# Side-chain changes in a minibinder against Mini-ribonuclease 3

The target is Mini-ribonuclease 3 from Bacillota.

Target sequence: MRTYSPITLAFVGDAVYELLVRQYIAQHMNAPANKLHLKAVERVCCTFQSQAFARIEPVLTQEEADVFRRGRNSSTQRVPKHAKPVEYRRATGVEALFGYLYLKGDNQRIEELFARMMEDEGKTDSDSAQEKDNAQSHE

Starting binder sequence: SLNGPLSPRERGLYEMLRVKPMRRVRDYVASGGDADALEEMIAALYGVVLALRELATPEEARRIVAALLRRVSAETGVSVAELRRRIRAEQ

In silico complex, binder last:
Amino acid sequence: MRTYSPITLAFVGDAVYELLVRQYIAQHMNAPANKLHLKAVERVCCTFQSQAFARIEPVLTQEEADVFRRGRNSSTQRVPKHAKPVEYRRATGVEALFGYLYLKGDNQRIEELFARMMEDEGKTDSDSAQEKDNAQSHE
Amino acid sequence: SLNGPLSPRERGLYEMLRVKPMRRVRDYVASGGDADALEEMIAALYGVVLALRELATPEEARRIVAALLRRVSAETGVSVAELRRRIRAEQ
């Protein structure tokens, strides 16, 4: 398989992850269009991605963990003003991982990991005061 | 596409790669043209250029970028020439 830079992996993964979120919302929620957009924003924000990564970290292969670390550790220094740097870097790692799996053609693994990130294992709903995350600040 | 239809491969790359830039376009428009939002939009467009160096041939990349910039220009009022100038400045 061709090796891609962490920057390219994360750029591709941003699109892949957003598509998965929007598909998930369309399949699991019945709401007006403007409410669906807000629900998508909640799940694509770096705070959510960083927290949800904890659900997949234990089941990553060594290769997948290496890809995540490369994305997290990428040299890009453009952290938006309102973003927490640690969360932003972890979100970049998540995106690099999904970009890697997508370009590798491993759709089954994408589905498995994404489903774990969306699991509601007795957790409370997302806080309505959750900080706003939009594409201009992180991905 | 303003330069004629993109091939199926080019269309697939375009649809994937426009996601982040078009999000930045919406932010720029919503902000009323804020300078920081403009910079984030240009950075996203430059990211498309970099990704295409790894994902596409030079000819495919030229057609995809041209289509994307025309769309961004139509939605933001920033001319294609200005967009290209700012992207070059990122290099």

All structures and binding outcomes described here come from computation rather than measurement.

## Helix 2 and the salt bridges

The first variant puts tyrosine in place of the binder's Ala51 and tryptophan in place of its Glu90. It ranks far lower than the starting design, which is the incumbent, or best design so far. Ala51 only grazes target Thr8, while Glu90 forms a salt bridge with target Arg78. The variant has no reliable pose, so the reasons are inferred: tryptophan cannot keep the charge pair, and tyrosine may crowd helix 2 against the target.

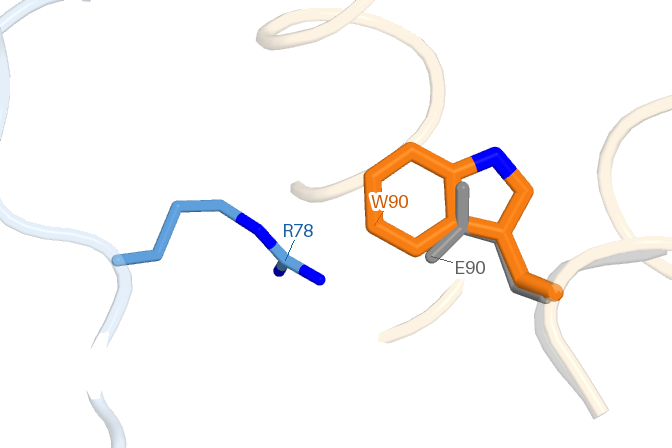
Tryptophan (orange) in place of Glu90 (gray), overlaid on the incumbent's pose, with target Arg78 (blue). These views use one predicted model apiece and draw its polar contacts as dashes; the description keeps to bonds found in a majority of the models.

With arginine in place of Ala43 and tyrosine in place of Leu55, the binder is strongly disfavored by the calculation. Ala43 has no consistent partner, but Leu55 nestles against target Tyr4, Thr8 and Leu103. The new contacts are uncertain; a rigid, hydroxyl-tipped ring may fit poorly where the branched leucine sits.

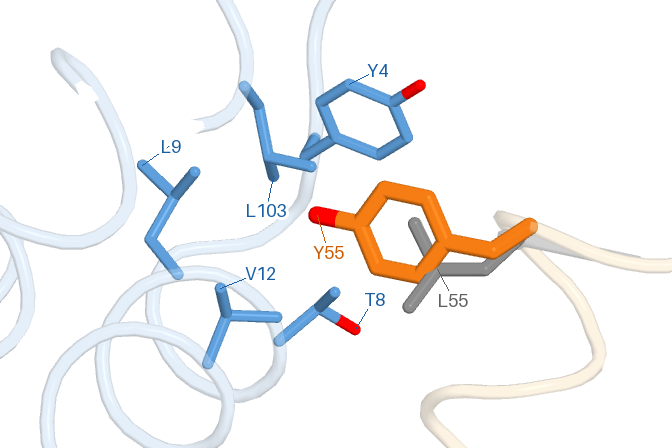
Tyrosine in place of Leu55, overlaid on the incumbent's pose near target Tyr4, Thr8 and Leu103.

Histidine in place of Arg23, together with tryptophan in place of Asp36, comes out far behind in the prediction. In the incumbent, Arg23 pairs with target Asp14 and Glu18, and Asp36 with target Lys81. No dependable complex emerges, plausibly because neither a short, mostly neutral histidine nor an uncharged tryptophan can sustain these salt bridges.

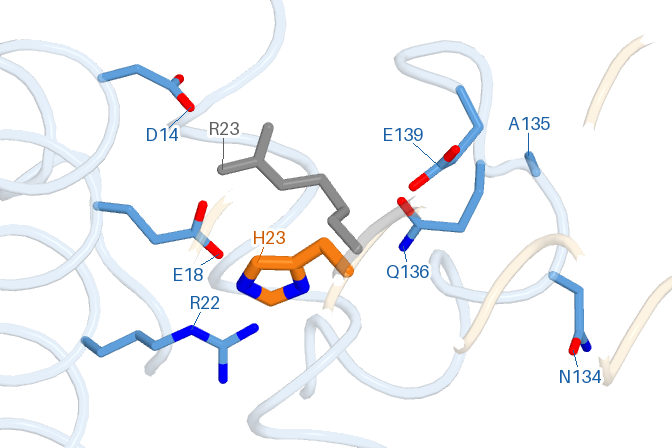
Histidine in place of Arg23, with target Asp14, Glu18 and Arg22.

## Around target Phe11 and Val12

A binder carrying lysine in place of Leu17 and glutamine in place of Glu90 underperforms badly in silico. Leu17 originally lies against the ring of target Phe11. The variant cannot be placed with confidence, but it would bring a charge to that nonpolar contact while neutralizing the partner of target Arg78, and either could be costly.

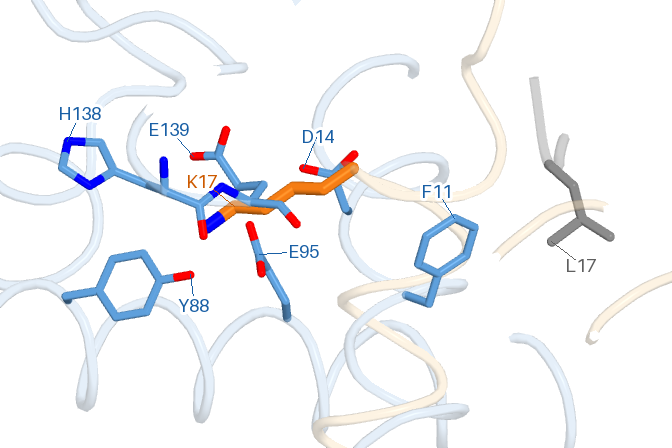
Lysine in place of Leu17, overlaid on the incumbent's pose near target Phe11 and Asp14.

Phenylalanine in place of Met16, paired with methionine in place of Arg24, ranks lower than the incumbent. Met16 rests on target Val12, whereas Arg24 merely brushes His138 and Glu139 at the end of the target chain. An aromatic ring may adapt to Val12 less easily than flexible methionine, although the modelled pose is too uncertain to show this.

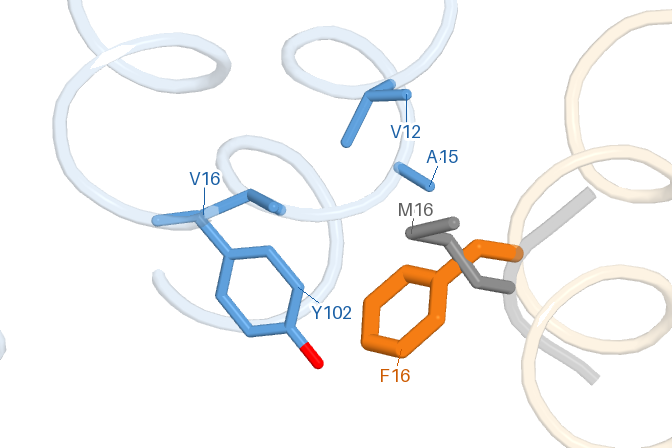
Phenylalanine in place of Met16, with target Val12, Ala15, Val16 and Tyr102.

The variant with alanine in place of Lys20 and arginine in place of Ala51 is far inferior by the score. Lys20 lies along target Phe11 and Asp14, a reach that alanine lacks. Arginine also adds length and charge where only a methyl group approached target Thr8. Without a settled pose, lost packing and added crowding both remain possible causes.

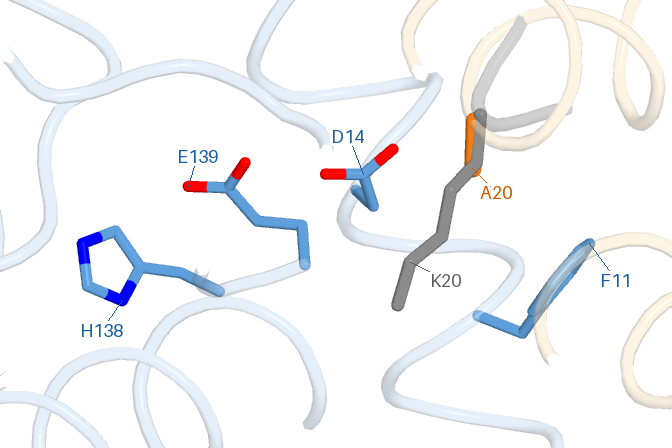
Alanine in place of Lys20, overlaid on the incumbent's pose near target Phe11 and Asp14.

Tryptophan in place of both Ala43 and Ala44 leaves the binder far behind in the prediction. These alanines contribute little contact, with Ala44 just reaching target Phe11. Large rings offer more surface to bury, but only where there is room, and the lack of a well-defined complex suggests that this part of helix 2 may not hold both.

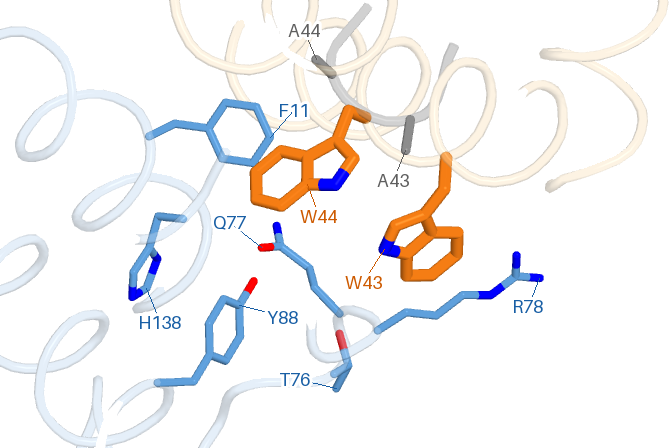
Tryptophans in place of Ala43 and Ala44, with target Phe11, Arg78 and Tyr88.

## The target's N-terminal segment and neighboring helix

The calculation heavily disfavors histidine in place of Glu54 combined with tyrosine in place of Leu55. The incumbent's Glu54 hydrogen-bonds to target Ser5 and Thr8 and to the backbone of Ser5, while its own backbone bonds to target Arg2. Histidine is unlikely to reproduce a carboxylate's network, and the adjacent leucine packing is altered too. No trustworthy arrangement is found for the variant.

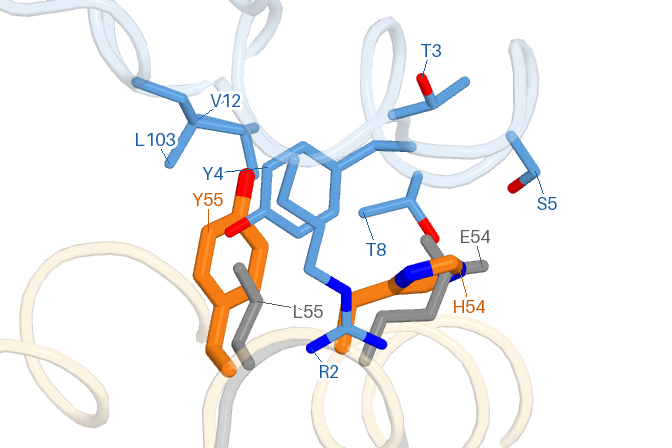
Histidine in place of Glu54 and tyrosine in place of Leu55, overlaid on the incumbent's pose near target Tyr4, Ser5, Thr8 and Leu103.

Glutamate in place of Arg23 and arginine in place of Glu54 make the binder rank far lower. Its position is unresolved, but the incumbent's geometry would set an acid against target Asp14 and Glu18, and a hydrogen-bond donor where target Ser5 and Thr8 had an acceptor. The net charge is unchanged, which suggests that the placement of the charges matters.

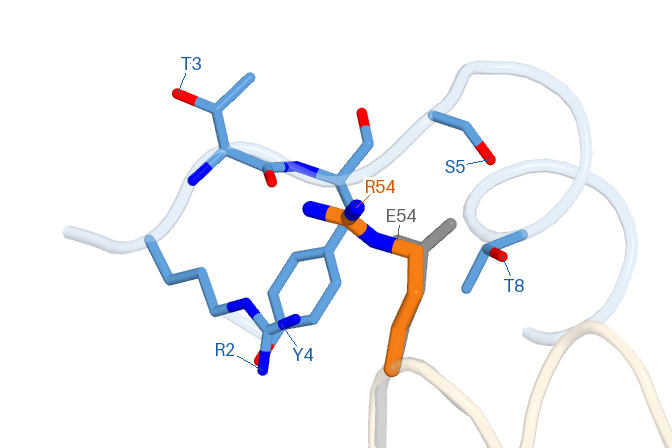
Arginine in place of Glu54, overlaid on the incumbent's pose near target Arg2, Ser5 and Thr8.

With tryptophan in place of Met16 and serine in place of Arg24, the design is markedly inferior by the score. The methionine contact with target Val12 gives way to an uncertain interface. The drop exceeds that of the earlier phenylalanine variant, consistent with limited room at binder position 16, though the accompanying changes at position 24 also differ.

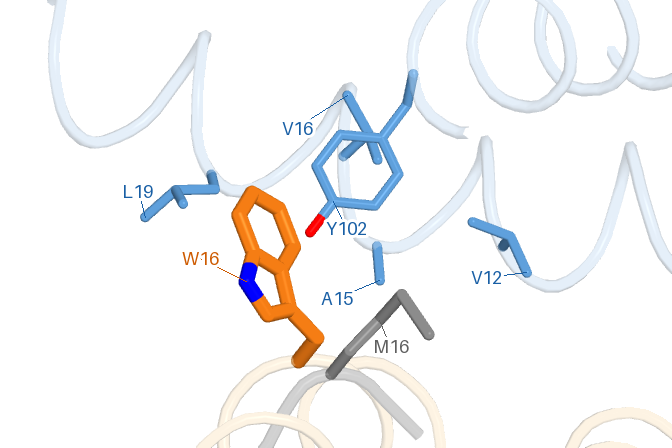
Tryptophan in place of Met16, with target Val12, Ala15, Leu19 and Tyr102.

Glycine in place of both Asp27 and Leu55 underperforms by a wide margin in silico. Asp27 has no lasting contact, but removing the Leu55 side chain gives up its packing with target Tyr4, Thr8 and Leu103. Glycine also tends to loosen helices, which may contribute to the absence of a credible pose.

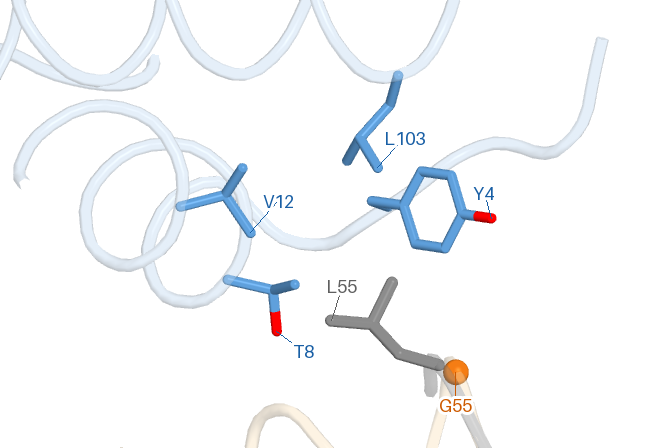
Glycine in place of Leu55, overlaid on the incumbent's pose near target Tyr4, Thr8 and Leu103.

Isoleucine in place of Val48, alongside tyrosine in place of Leu50, comes out behind in the prediction. Val48 sits against target Phe11, and Leu50 only skims target Thr8. Both changes enlarge side chains on helix 2 and might hinder its close approach, but the variant's contacts cannot be assigned reliably.

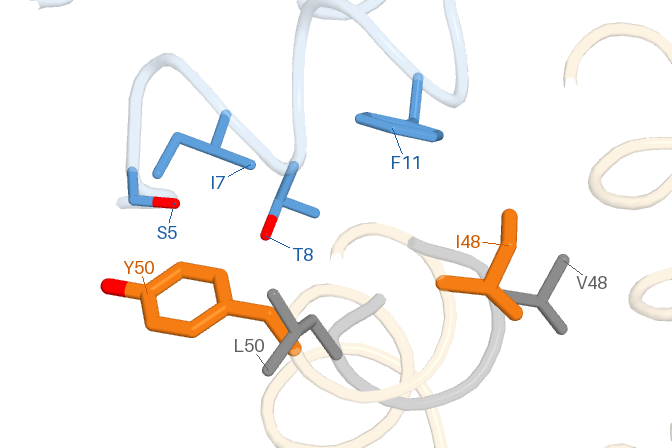
Isoleucine in place of Val48 and tyrosine in place of Leu50, with target Ile7, Thr8 and Phe11.

A variant with threonine in place of Ala51 and arginine in place of Glu54 ranks much lower. It has no secure pose, and again lacks the carboxylate that engages target Ser5 and Thr8. That loss is a likely cause, although a branched threonine beside target Thr8 could carry its own penalty.

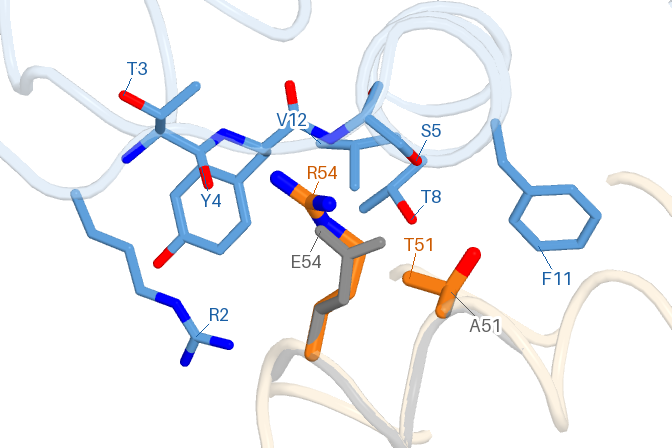
Threonine in place of Ala51 and arginine in place of Glu54, overlaid on the incumbent's pose near target Ser5, Thr8 and Phe11.

## Helix 1 and its surroundings

Proline in place of Arg24 with arginine in place of Glu90 is sharply disfavored by the calculation. Arg24 hardly contacts the target, but proline lacks a backbone amide hydrogen and could distort helix 1 beside the binder's Arg23. Arginine at position 90 would face the like charge of target Arg78. The predicted complex is too doubtful to separate these effects.

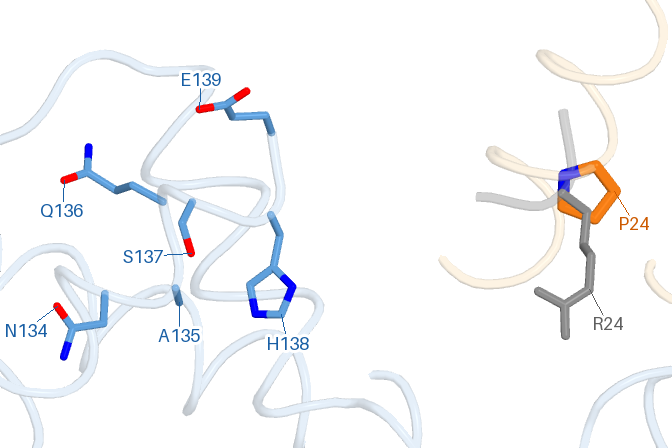
Proline in place of Arg24, with target residues Asn134 through Glu139.

Tyrosine in place of Arg23 and arginine in place of Asp36 yield a design far inferior by the score. Tyrosine offers no positive charge to target Asp14 and Glu18, and the new arginine could repel target Lys81. As with the other variants lacking Arg23, no convincing binding mode appears.

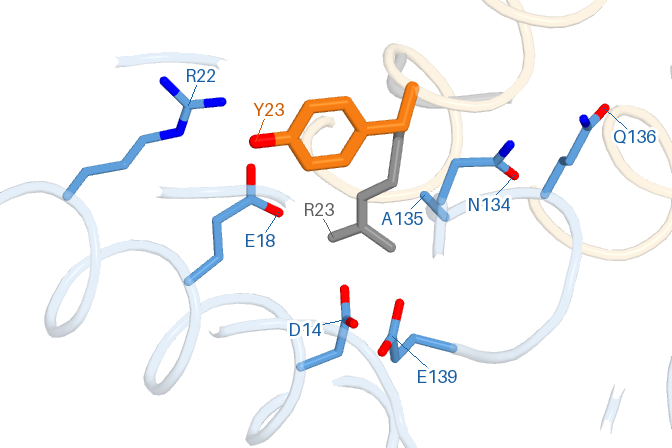
Tyrosine in place of Arg23, overlaid on the incumbent's pose near target Asp14, Glu18 and Arg22.

With phenylalanine in place of Met16 and arginine in place of Lys20, the binder underperforms in silico, so the starting design remains the incumbent. Arginine keeps the charge beside target Phe11 and Asp14 but has a broader tip. The pose is again uncertain. Both phenylalanine variants fall behind, which suggests, without isolating the cause, that the ring is a poor match for target Val12.

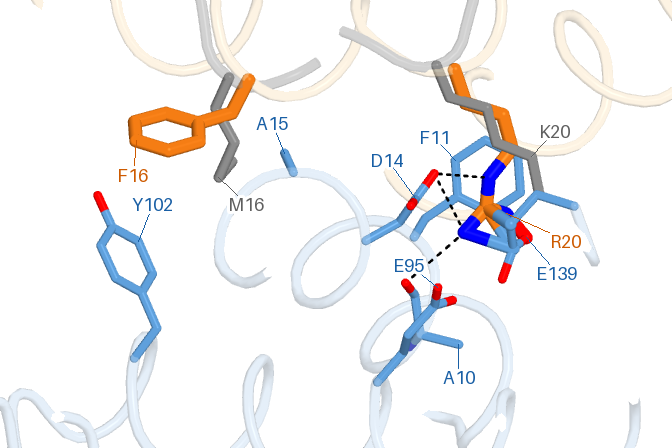
Phenylalanine in place of Met16 and arginine in place of Lys20, with target Phe11, Asp14, Ala15 and Tyr102.

Isoleucine in place of Met16, together with threonine in place of Val48, ranks far higher, and this variant becomes the incumbent. Where methionine met target Val12, Ile16 also reaches target Ala15 and Tyr102. Thr48, similar in shape to valine but bearing a hydroxyl, stays against target Phe11. A compact, branched side chain plausibly fills the nonpolar patch at position 16 better, though neither change is tested alone.

The binder also shifts, losing its Pro21 contact with target Phe11, its Asp36 salt bridge with target Lys81, and the bond from its Glu54 backbone to target Arg2. These contacts therefore seem dispensable in the new pose.

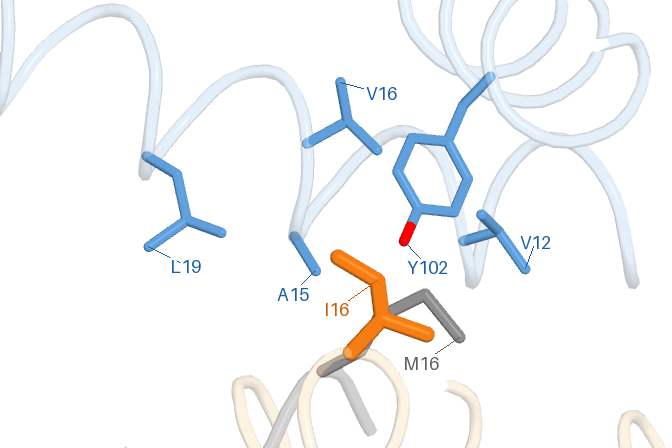
Isoleucine in place of Met16, with target Val12, Ala15 and Tyr102.

Added to a binder that retains Ile16 and Thr48, glutamate in place of Asp27 and alanine in place of Ser31 come out ahead in the prediction, and both are kept. Neither position holds a steady contact with the target before or after, so local contacts do not explain the gain. Elsewhere, the Glu54 backbone regains its hydrogen bond to target Arg2. Both new residues favor helices more than those they replace, and may stabilize helix 1.

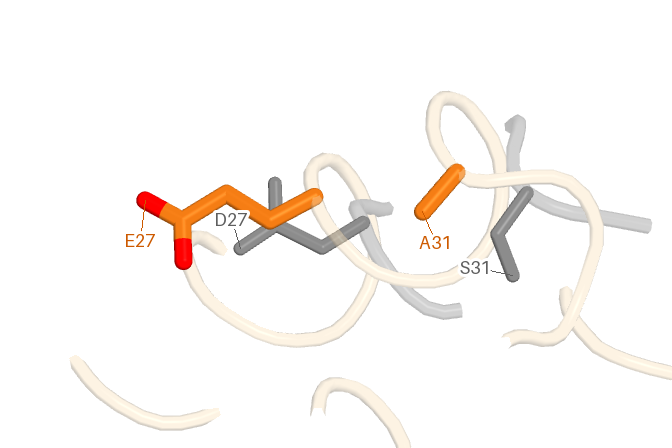
Glutamate in place of Asp27 and alanine in place of Ser31, with no target residue near enough to show.

## The interface as a whole

The best design overall carries Ile16, Glu27, Ala31 and Thr48. It far outperforms the starting design in silico, and its interface is predicted with confidence.

Final binder sequence: SLNGPLSPRERGLYEILRVKPMRRVREYVAAGGDADALEEMIAALYGTVLALRELATPEEARRIVAALLRRVSAETGVSVAELRRRIRAEQ

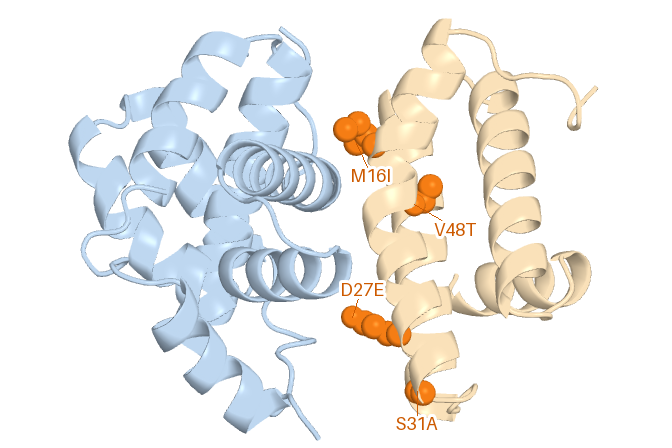
The whole final complex, with the target pale blue, the binder pale orange and the side chains that differ from the start as orange spheres.

The predictions favor a binder that covers the target's nonpolar helical face with moderately sized side chains. Binder position 16 suits a branched aliphatic residue against target Val12, Ala15 and Tyr102. The binder's Leu17, Lys20, Pro21 and Thr48 gather around target Phe11 in the final model, Val19 meets target Ala15 and Glu18, and Leu55 fits against target Tyr4, Thr8 and Leu103.

Around this packing, they favor arginine at binder position 23 for target Asp14 and Glu18, and glutamate at position 54 for target Ser5 and Thr8. The outer salt bridges look more adaptable, since target Arg78 ends up paired with binder Glu40 instead of Glu90. Binder Arg26 lies near the like charge of target Arg22, a possible liability that no variant tests. Helix-forming residues appear useful at positions 27 and 31, away from direct contact.

Because every variant combines changes, the cautions for single positions are inferences. The predictions argue against aromatic rings at binder positions 16 and 55, added bulk along helix 2, a charge at position 17, removal or reversal of the charges at positions 23 and 54, and glycine or new proline residues within the interface helices.